The target was the taurine transport system substrate-binding protein from Corynebacterium, possibly a single domain of it.

Target sequence: MNARSLTAALLASAGVLLTGCVGTPASEYEQRTNAECPVEPTEAAGEVRLGYQVILGTELYVRDRGLAEACMPNADLRWIRFPTGQDVVQGLASDSIDLGFLGSTPSAKALSEPLSLDVVIPRVSAVIGDTEALVAKDDSVDTITDLRGGRIAVPYSSTAHYSLLNALRSAGMDPTQDVELVNLSPDALPAAWQSDEIDAAYVWDPVRAFLAESGHIVLTSTDVAEAGAPTYNFTLAARGWVEENTELVQTWLDLQDWAAQVRRDDPEEFAQGNANEAQLSVEETLYQLDGLHIVGGAEQLEQLRGVPEALERTSAFLAGEREVAAPLSSEDAYDAVFFMEGR

Starting binder sequence: MELTEEEFIQLGLQLYLNDPGTMAAAMDIADEAAESDDVEEFKDYSDSHLLSALALLSLKAKKSDEEEAEKYEEAMEVIIELLEERGIEFR

A model of the two together, with the target as the first chain:
Amino acid sequence: MNARSLTAALLASAGVLLTGCVGTPASEYEQRTNAECPVEPTEAAGEVRLGYQVILGTELYVRDRGLAEACMPNADLRWIRFPTGQDVVQGLASDSIDLGFLGSTPSAKALSEPLSLDVVIPRVSAVIGDTEALVAKDDSVDTITDLRGGRIAVPYSSTAHYSLLNALRSAGMDPTQDVELVNLSPDALPAAWQSDEIDAAYVWDPVRAFLAESGHIVLTSTDVAEAGAPTYNFTLAARGWVEENTELVQTWLDLQDWAAQVRRDDPEEFAQGNANEAQLSVEETLYQLDGLHIVGGAEQLEQLRGVPEALERTSAFLAGEREVAAPLSSEDAYDAVFFMEGR
Amino acid sequence: MELTEEEFIQLGLQLYLNDPGTMAAAMDIADEAAESDDVEEFKDYSDSHLLSALALLSLKAKKSDEEEAEKYEEAMEVIIELLEERGIEFR
């Protein structure tokens, strides 16, 4: 019974992604299945295993509207949800996915010793701002130093983790001595918060906003960026897969750039697609989207040129925190960026 | 418990990414196993450390040319033998 039920649940999980018919409004389902590709579609075939997170942006919009399937009608597309960027890295490492979107911190860890995965960054999706923040429960916590001796939850190996470590160090605190770090994924944070197991959390939207309903913001990743430690969201892909599937990659990048333009031209439409995926209202989604800078197509080349320095800075900090074995060399950081021909 | 390559890479990386001490131990084991085929040298490491080292060695082998990959694969056999003695099976 249980073994057969688990097997059926796993197979039905592939088909249960289709139980979106139960939880998905009929109009949304019909739009998704009838989508038209808004860019030049490709006839290229191949398997495309997409690792994603519930993080507001162009990727969720494209997923919700079924646009990748419309633009790549001959590809075998599969969307695989991960709770953190660390899990996306595990998916790339084990060859369970071909590409994913994740933060700059797990990307730097993936590229750095000892992991040294053979992956590339073809796109900067966003610059992280107020959407990611340190939230504290007790009104008496005004600054991060007020959390000394406290329990701070954070998804390990995330941009939130990197920002938290930077903020602690900047405040003259030792992350290993002055606080108790608790590794919790965003999915686990609401329960731990409500059961009073943690005093604060560093996390991104939509979970950040949920925690802030009963807590308050102590500092944000905007504050950390202004202090010299900006964080980003990237696309990260297996190098071999990218090199073998350049037409699919080109179409994916074109579609993401188009979706970034929708964010500017029709923000309510963009927010609706994200709201469906994040289970938020459009108004909540519009507010949270203001907490990050979605990088448009015209901006991509400039942002990509900055990625090697961002990787070097990030990996150097992580090496000092013993989160990676050594900083990325300038050569390896440069070689990690993929410049698509004609972009 | 019986693990495929995909499964032990995922498990070993999960263990590695959640604990800096596991990272350091896994790197040490991986380097030592590349230099020694004596299973007794590694018997005092935890299952977590050995699984993390196995994942690292597998990733190194995948990135290497055929001759260097064989070195890492031989090191993996040392770790696998020890883990099998502890009741962990591999495919």
């Amino acid at each position: 019974m249980n073994a057969r039920s688990l097997t059926a649940a796993l197979l039905a999980s592939a088909g249960v992604l289709l139980t979106g018919c139960v939880g998905t409004p009929a109009s949304e389902y019909e739009q998704r299945t009838n989508a038209e590709c808004p860019v030049e579609p490709t006839e290229a075939a191949g398997e495309v295993r997409l690792g994603y997170q519930v993080i507001l942006g162009t990727e969720l919009y494209v997923r919700d509207r079924g646009l990748a399937e419309a633009c790549m009608p001959n590809a075998d597309l599969r969307w695989i949800r991960f709770p953190t960027g660390q899990d996306v890295v595990q998916g790339l490492a084990s060859d369970s996915i071909d590409l994913g979107f994740l933060g700059s911190t797990p990307s730097a860890k993936a590229l750095s010793e000892p992991l040294s995965l053979d992956v590339v960054i073809p796109r900067v999706s966003a610059v992280i701002g107020d959407t990611e923040a340190l939230v504290a429960k007790d009104d008496s916590v005004d600054t991060i130093t007020d959390l000394r001796g406290g329990r701070i939850a954070v998804p390990y190996s995330s941009t939130a983790h990197y920002s938290l470590l930077n903020a602690l160090r900047s405040a003259g605190m030792d992350p290993t001595q002055d606080v108790e770090l608790v590794n919790l994924s965003p999915d686990a944070l609401p329960a731990a918060w409500q059961s009073d197991e943690i005093d604060a959390a560093y996390v991104w939207d939509p979970v950040r906003a949920f925690l802030a309903e009963s807590g308050h913001i102590v500092l944000t990743s905007t504050d950390v960026a202004e202090a010299g430690a900006p964080t980003y969201n990237f696309t990260l892909a297996a190098r071999g897969w990218v090199e073998e599937n350049t037409e699919l990659v080109q179409t994916w990048l074109d579609l993401q750039d188009w979706a970034a333009q929708v964010r500017r031209d029709d923000p309510e439409e963009f927010a609706q697609g994200n709201a469906n995926e994040a289970q938020l209202s459009v108004e909540e989604t519009l507010y949270q989207l203001d907490g990050l800078h979605i990088v448009g197509g015209a901006e991509q080349l400039e942002q990509l040129r900055g990625v090697p320095e961002a990787l070097e800075r990030t990996s150097a900090f992580l090496a000092g925190e013993r989160e990676v074995a050594a900083p990325l060399s300038s050569e390896d950081a440069y070689d990690a960026v993929f410049f698509m021909e004609g972009r | 418990m019986e693990l495929t390559e995909e499964e032990f890479i995922q498990l070993g990386l999960q263990l590695y990414l959640n604990d800096p001490g596991t990272m350091a131990a896994a790197m040490d084991i991986a380097d030592e196993a590349a230099e020694s085929d004596d299973v007794e040298e590694f018997k005092d490491y935890s299952d977590s450390h050995l699984l993390s080292a196995l994942a690292l060695l597998s990733l190194k082998a995948k990135k290497s040319d055929e001759e260097e990959a064989e070195k890492y694969e031989e090191a993996m056999e040392v770790i696998i033998e020890l883990l099998e003695e502890r009741g962990i099976e591999f495919r």

All structures here were computed rather than measured, so every effect on binding should be read as a prediction.

## Design 1: K63Y

In the K63Y variant, the binder's predicted hold on the target was weaker. K63, on the binder's fourth helix, had rested against target S116 and hydrogen-bonded to its backbone. Tyrosine lay against target D118 instead, and binder E6 lost its hydrogen bond to target S96. A rigid ring probably reached the loop backbone less easily than a flexible polar chain. The starting binder remained the working design.

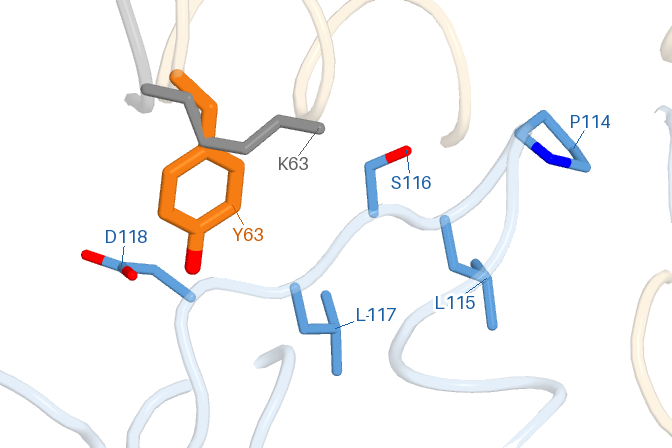
K63Y beside target P114 to D118, with the old side chain gray, the new one orange and target residues blue. The close-ups each come from a single predicted structure, whose polar contacts are dashed; the text counts only contacts that most of the models share.

## Design 2: P20A

When P20A was made, predicted binding went up. Proline, in the second helix, had only grazed target R322 and E323. With alanine the binder shifted, setting A20 against target Y156 and binder M23 and A24 against target R322, although some first-helix contacts were lost. Removing the proline ring may have let this segment settle closer to the target's loops. P20A entered the working design.

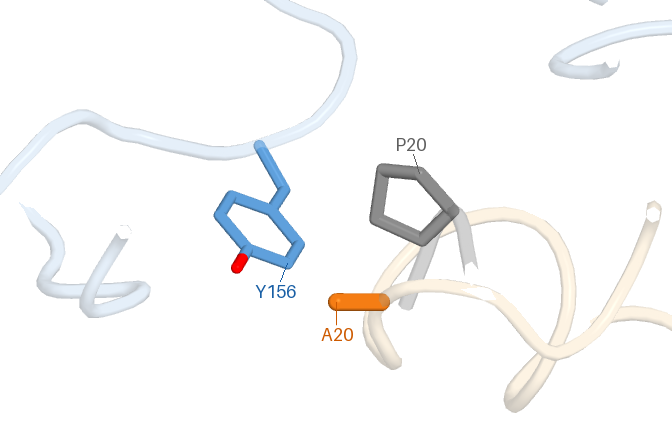
P20A near target Y156, with the old binder laid onto the new pose.

## Design 3: Y16E/D19N

Y16E/D19N appeared strongly unfavorable to predicted binding. Y16, on the first helix, had covered target P114 and L115, whereas glutamate only brushed target K109 and P114. Binder position 19, in a loop, made little contact as either residue. Replacing a ring with a charge beside a nonpolar patch was the likelier cause, though the mutations were not tested separately. Both were dropped.

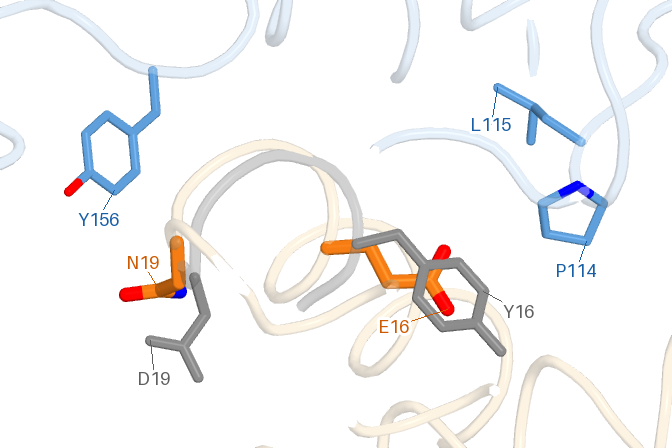
Y16E/D19N with target P114, L115 and Y156.

## Design 4: A20K/L59V

Upon A20K/L59V, the complex was predicted to form much less readily. Lysine left alanine's place against target Y156, gaining a salt bridge to target E323 and a hydrogen bond to the backbone of target E321. On the fourth helix, L59 had contacted target P114, but the shorter valine hardly reached the target. The binder shifted, losing its D28 salt bridge to target R322 and its K63 hydrogen bond to target S116. An attractive new charge pair thus did not guarantee a better interface, and neither mutation was kept.

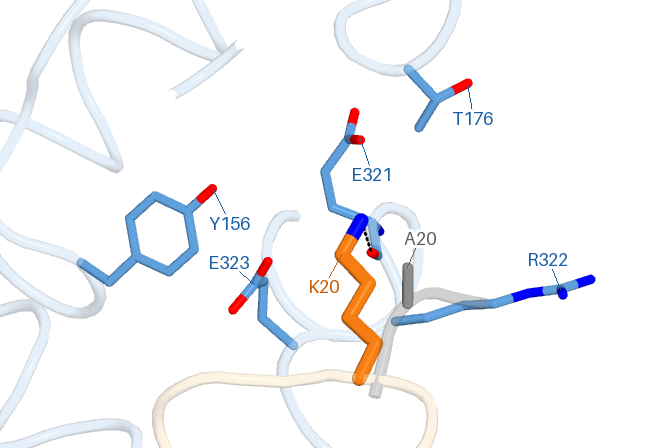
A20K with target Y156, T176 and E321 to E323.

## Design 5: M23H/A24G

In the M23H/A24G variant, the modelled hold on the target was far weaker. M23, on the second helix, had nestled among target P114, R322, E323 and V324, and histidine exchanged all this for a hydrogen bond to E323. Glycine preserved A24's backbone hydrogen bond to target R322 but lost the side-chain contact. Reduced nonpolar contact and glycine's tendency to loosen helices could both have contributed. The working design stood.

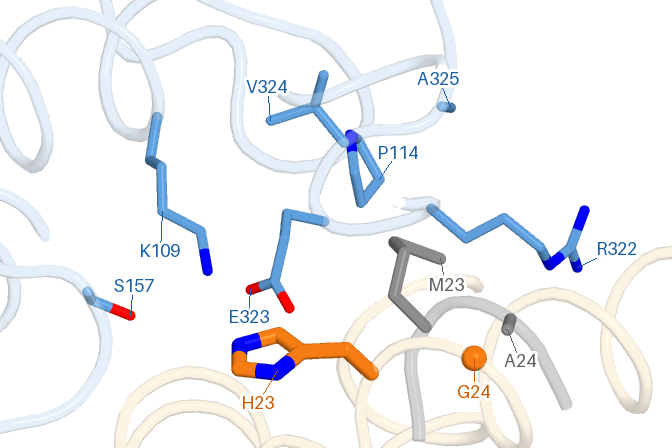
M23H/A24G with target K109, P114, S157 and R322 to A325.

## Design 6: N18M/M27W

With N18M/M27W in the binder, predicted binding went down sharply. N18, on the first helix, had made a backbone hydrogen bond with target N183, and M27, on the second, had lain against target R322 and A325. The variant could not be placed reliably on the target, so its contacts offered no explanation. Tryptophan may have been too bulky, or the polar asparagine may have been needed. Both mutations were discarded.

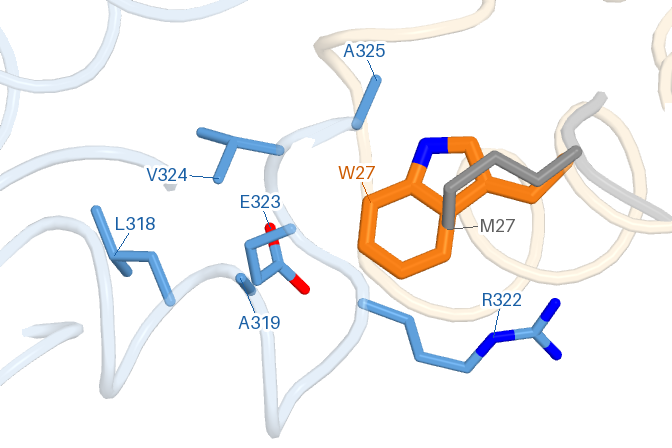
M27W near target L318, A319 and R322 to A325, with the variant laid onto the earlier design's pose.

## Design 7: Y16L/L56I

Y16L/L56I seemed favorable to binding in the model. Leucine only skimmed target P114 and L115, which Y16 had covered, while isoleucine maintained L56's contact with P114 from the fourth helix. The binder shifted, bringing its L13 against target Q90 and A93 and letting its Q10 hydrogen-bond to Q90. The gain may have come from this reseating, though neither mutation could be credited alone. Position 16 evidently did not need a ring, which suggested that any harm from glutamate in design 3 lay in its charge. Both mutations joined the working design.

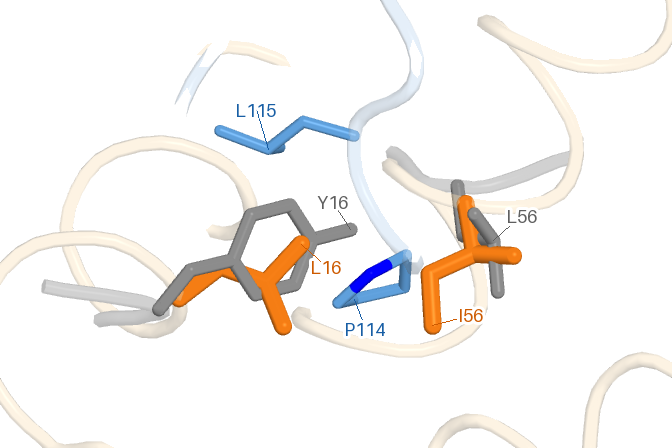
Y16L/L56I with target P114 and L115, the old binder laid onto the new pose.

## Design 8: M1L/Q14L

Upon M1L/Q14L, the complex was predicted to form about as readily as before. The binder's first residue, previously without a stable contact, met target T7. Position 14, on the first helix, went from grazing target Q90 to lying against target S13. The pose shifted, with gains and losses elsewhere, and these new contacts near the target's N terminus brought no net benefit. Neither mutation was retained.

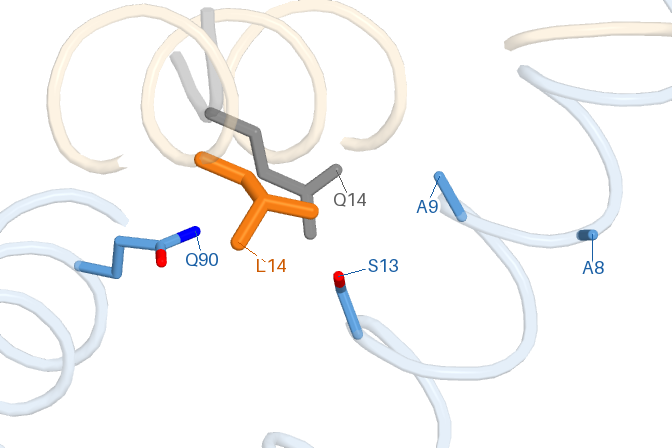
Q14L with target A8, A9, S13 and Q90.

## Design 9: E2F/K62A

In the E2F/K62A variant, the binder's computed hold was weaker. Position 2 made no lasting target contact as either residue. K62, on the fourth helix, had hydrogen-bonded to the backbone of target A93, which alanine's side chain could not do. The binder moved, and its N18 lost a hydrogen bond to target Q86. Removing the lysine was the more direct explanation, although it was not isolated. The working design was unchanged.

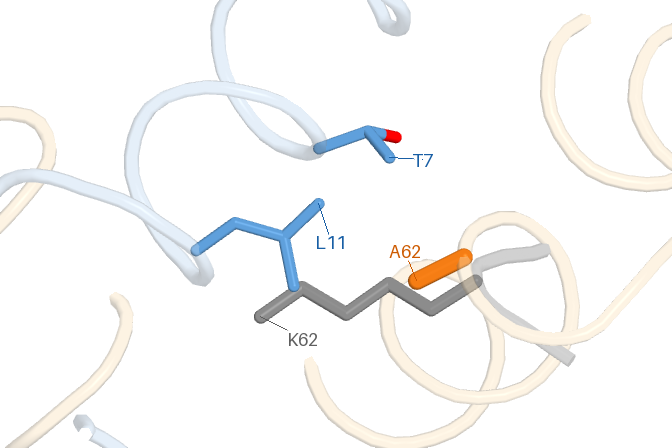
K62A with target T7 and L11, the old binder laid onto the new pose.

## Design 10: E2P/L13F

When E2P/L13F was introduced, predicted binding fell steeply. Position 2 again had no stable contact. L13, on the first helix, had sat against target Q90 and A93, while phenylalanine contacted target A93 and L115. The pose changed, and binder N18 lost its hydrogen bonds to target Q86 and N183. The larger ring may have pushed the helix out of place, though an effect of the proline could not be excluded. Both were rejected.

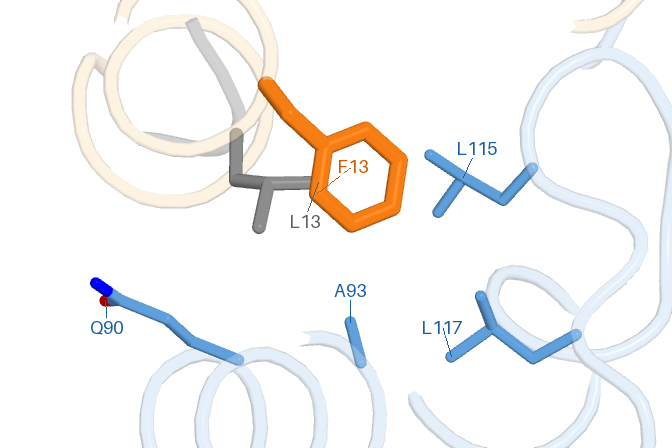
L13F with target Q90, A93, L115 and L117.

## Design 11: A20K/I88W

A20K/I88W appeared unfavorable to modelled binding. Position 20 moved from target E323 to Y156, without the salt bridge seen in design 4. Tryptophan, in a binder loop where I88 had no steady partner, reached target A3, L6 and T7. Meanwhile, binder L17 lost contact with target L115 and its backbone hydrogen bond to target S157. The added nonpolar contact apparently did not repay these losses, and neither mutation was carried forward.

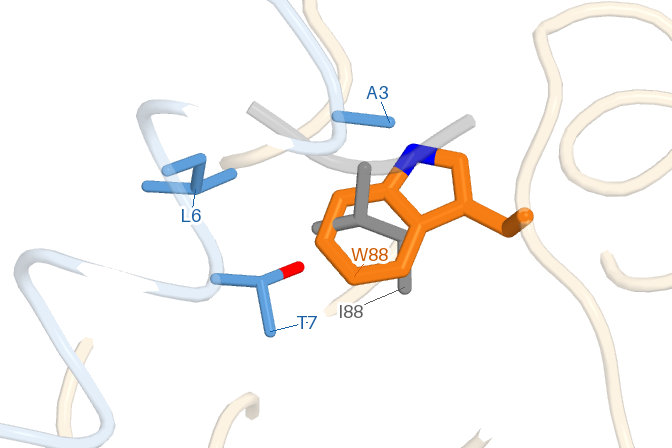
I88W with target A3, L6 and T7, the old binder laid onto the new pose.

## Design 12: L13V/M23V

Upon L13V/M23V, the complex was predicted to form more readily. V13 kept leucine's contact with target Q90 and exchanged target A93 for L115. V23 retained target P114 but gave up methionine's reach along target R322 to A325. Binder I9 now lay against target A93 and S94, and binder E6 regained its hydrogen bond to target S96, although binder Q10 and K62 lost hydrogen bonds. Smaller nonpolar side chains may have let the first helix fit more closely. The pair entered the working design, with the credit undivided.

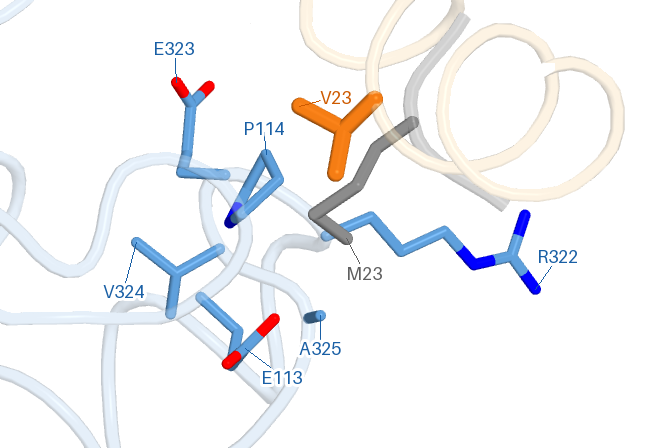
M23V with target E113, P114 and R322 to A325.

## Design 13: D47W/I88N

In the D47W/I88N variant, the predicted hold on the target was weaker. D47, on the fourth helix, had only brushed target L6, and neither new residue made a lasting contact. Nevertheless, the binder shifted, and its E6 and I9 lost their contacts with target A93, S94 and S96. The mutated residues' own contacts did not explain this, and both mutations were dropped.

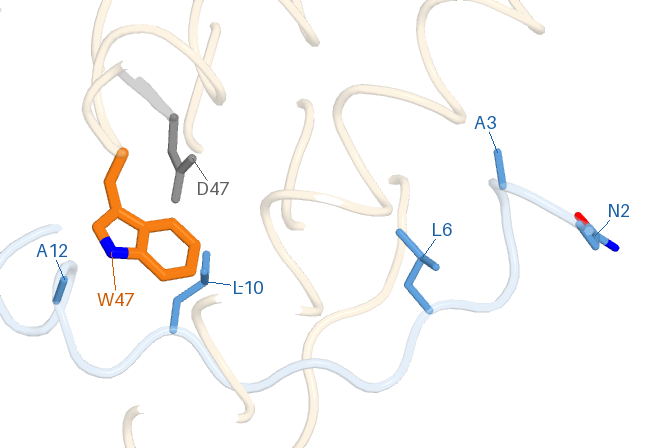
D47W with target N2, A3, L6, L10 and A12.

## Design 14: A20Y

With A20Y alone, predicted binding went down greatly. Tyrosine lay against target E323 just as alanine had, but the binder moved, again losing the contacts of its E6 and I9. Bulk at position 20 probably displaced the binder, a reading consistent with both lysine variants. Alanine stayed in the working design.

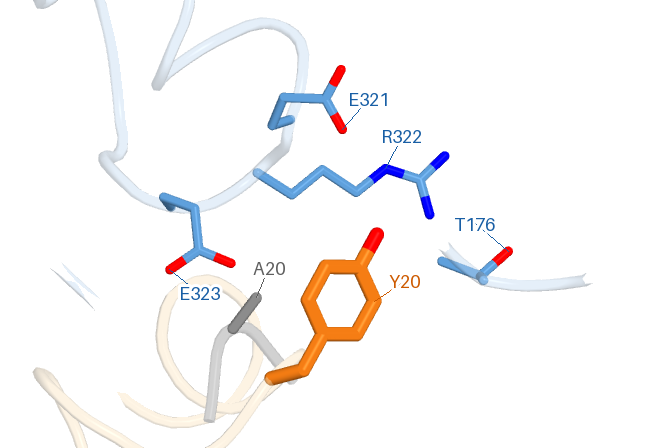
A20Y with target T176 and E321 to E323.

## Design 15: E6K

E6K seemed inconsequential for predicted binding. Glutamate, on the first helix, had hydrogen-bonded to target S96. Lysine instead rested against target S94 and bonded to the backbone of target D95, while approaching the like charge of target R49. These effects may have cancelled, and the bond to S96 was apparently replaceable. The mutation was not adopted.

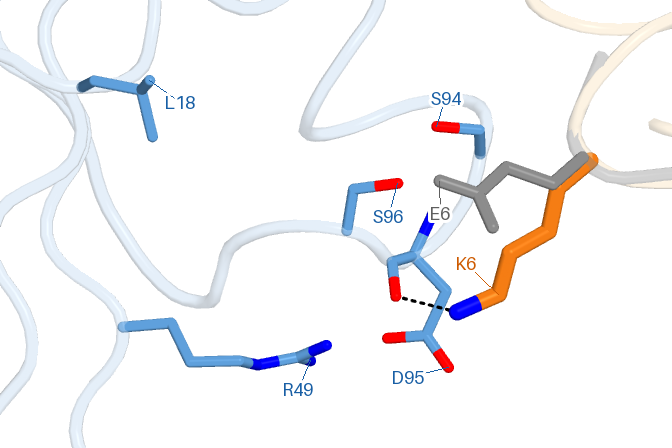
E6K with target L18, R49 and S94 to S96.

## Design 16: L17F/K63Q

Upon L17F/K63Q, the modelled complex formed about as readily as before. Phenylalanine kept L17's contacts with target Q86, V89, K109, L115 and S157, and added target P106. Unlike tyrosine in design 1, glutamine preserved position 63's hydrogen bond to the backbone of target S116, and it also bonded to target D118. The pose shifted and binder Q14, A20 and L59 lost contacts, perhaps offsetting the gains. The working design was retained.

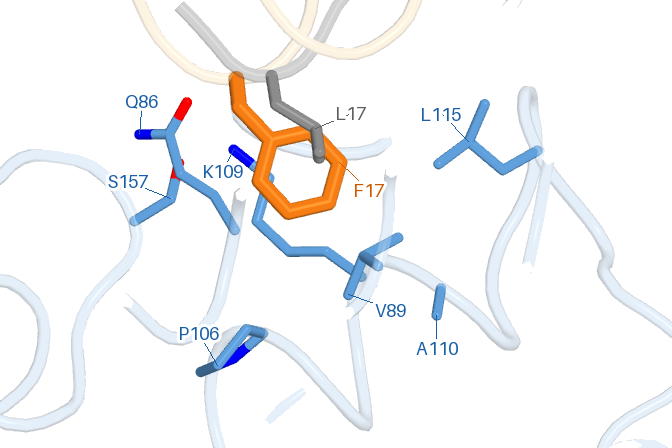
L17F with target Q86, V89, P106, K109, A110, L115 and S157.

## What the predictions favored

The best binder was design 12, carrying L13V/Y16L/P20A/M23V/L56I. Its predicted binding was far better than the starting binder's, and its interface was modelled with confidence.

Final binder sequence: MELTEEEFIQLGVQLLLNDAGTVAAAMDIADEAAESDDVEEFKDYSDSHLLSALAILSLKAKKSDEEEAEKYEEAMEVIIELLEERGIEFR

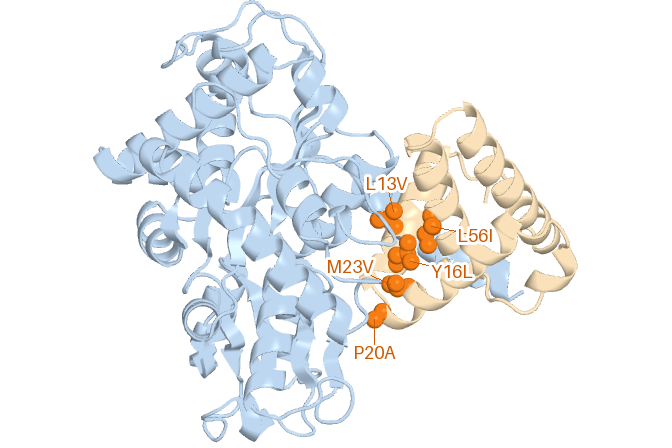
The whole final complex, with the target pale blue, the binder pale orange and side chains that differ from the start as orange spheres.

The predictions favored nonpolar side chains of modest size around the target's P114 and L115, supplied by binder V13, L16, V23, M27, I56 and L59. Binder L17 lay between that loop and the target helix bearing Q86 and V89, and phenylalanine seemed tolerable there. Binder I9 covered target A93 and S94. Position 20, beside target E323, did best as alanine, the clearest preference shown by single mutations.

Polar groups completed the modelled interface: binder Q10 bonded to target S94 and S96, binder N18 to target Q86 and N183, and binder K63 to the backbone of target S116. Position 63 appeared to suit a flexible hydrogen-bond donor, while position 6 accepted either charge.

The predictions argued against tyrosine at binder positions 20 and 63. Less certainly, because these came in pairs, they disfavored lysine at 20, large rings at 13 and 27, polar residues at 16 and 23, methionine at 18, glycine at 24 and shortening L59 or K62. Designs that added nonpolar contacts with the target's N-terminal region brought no predicted gain.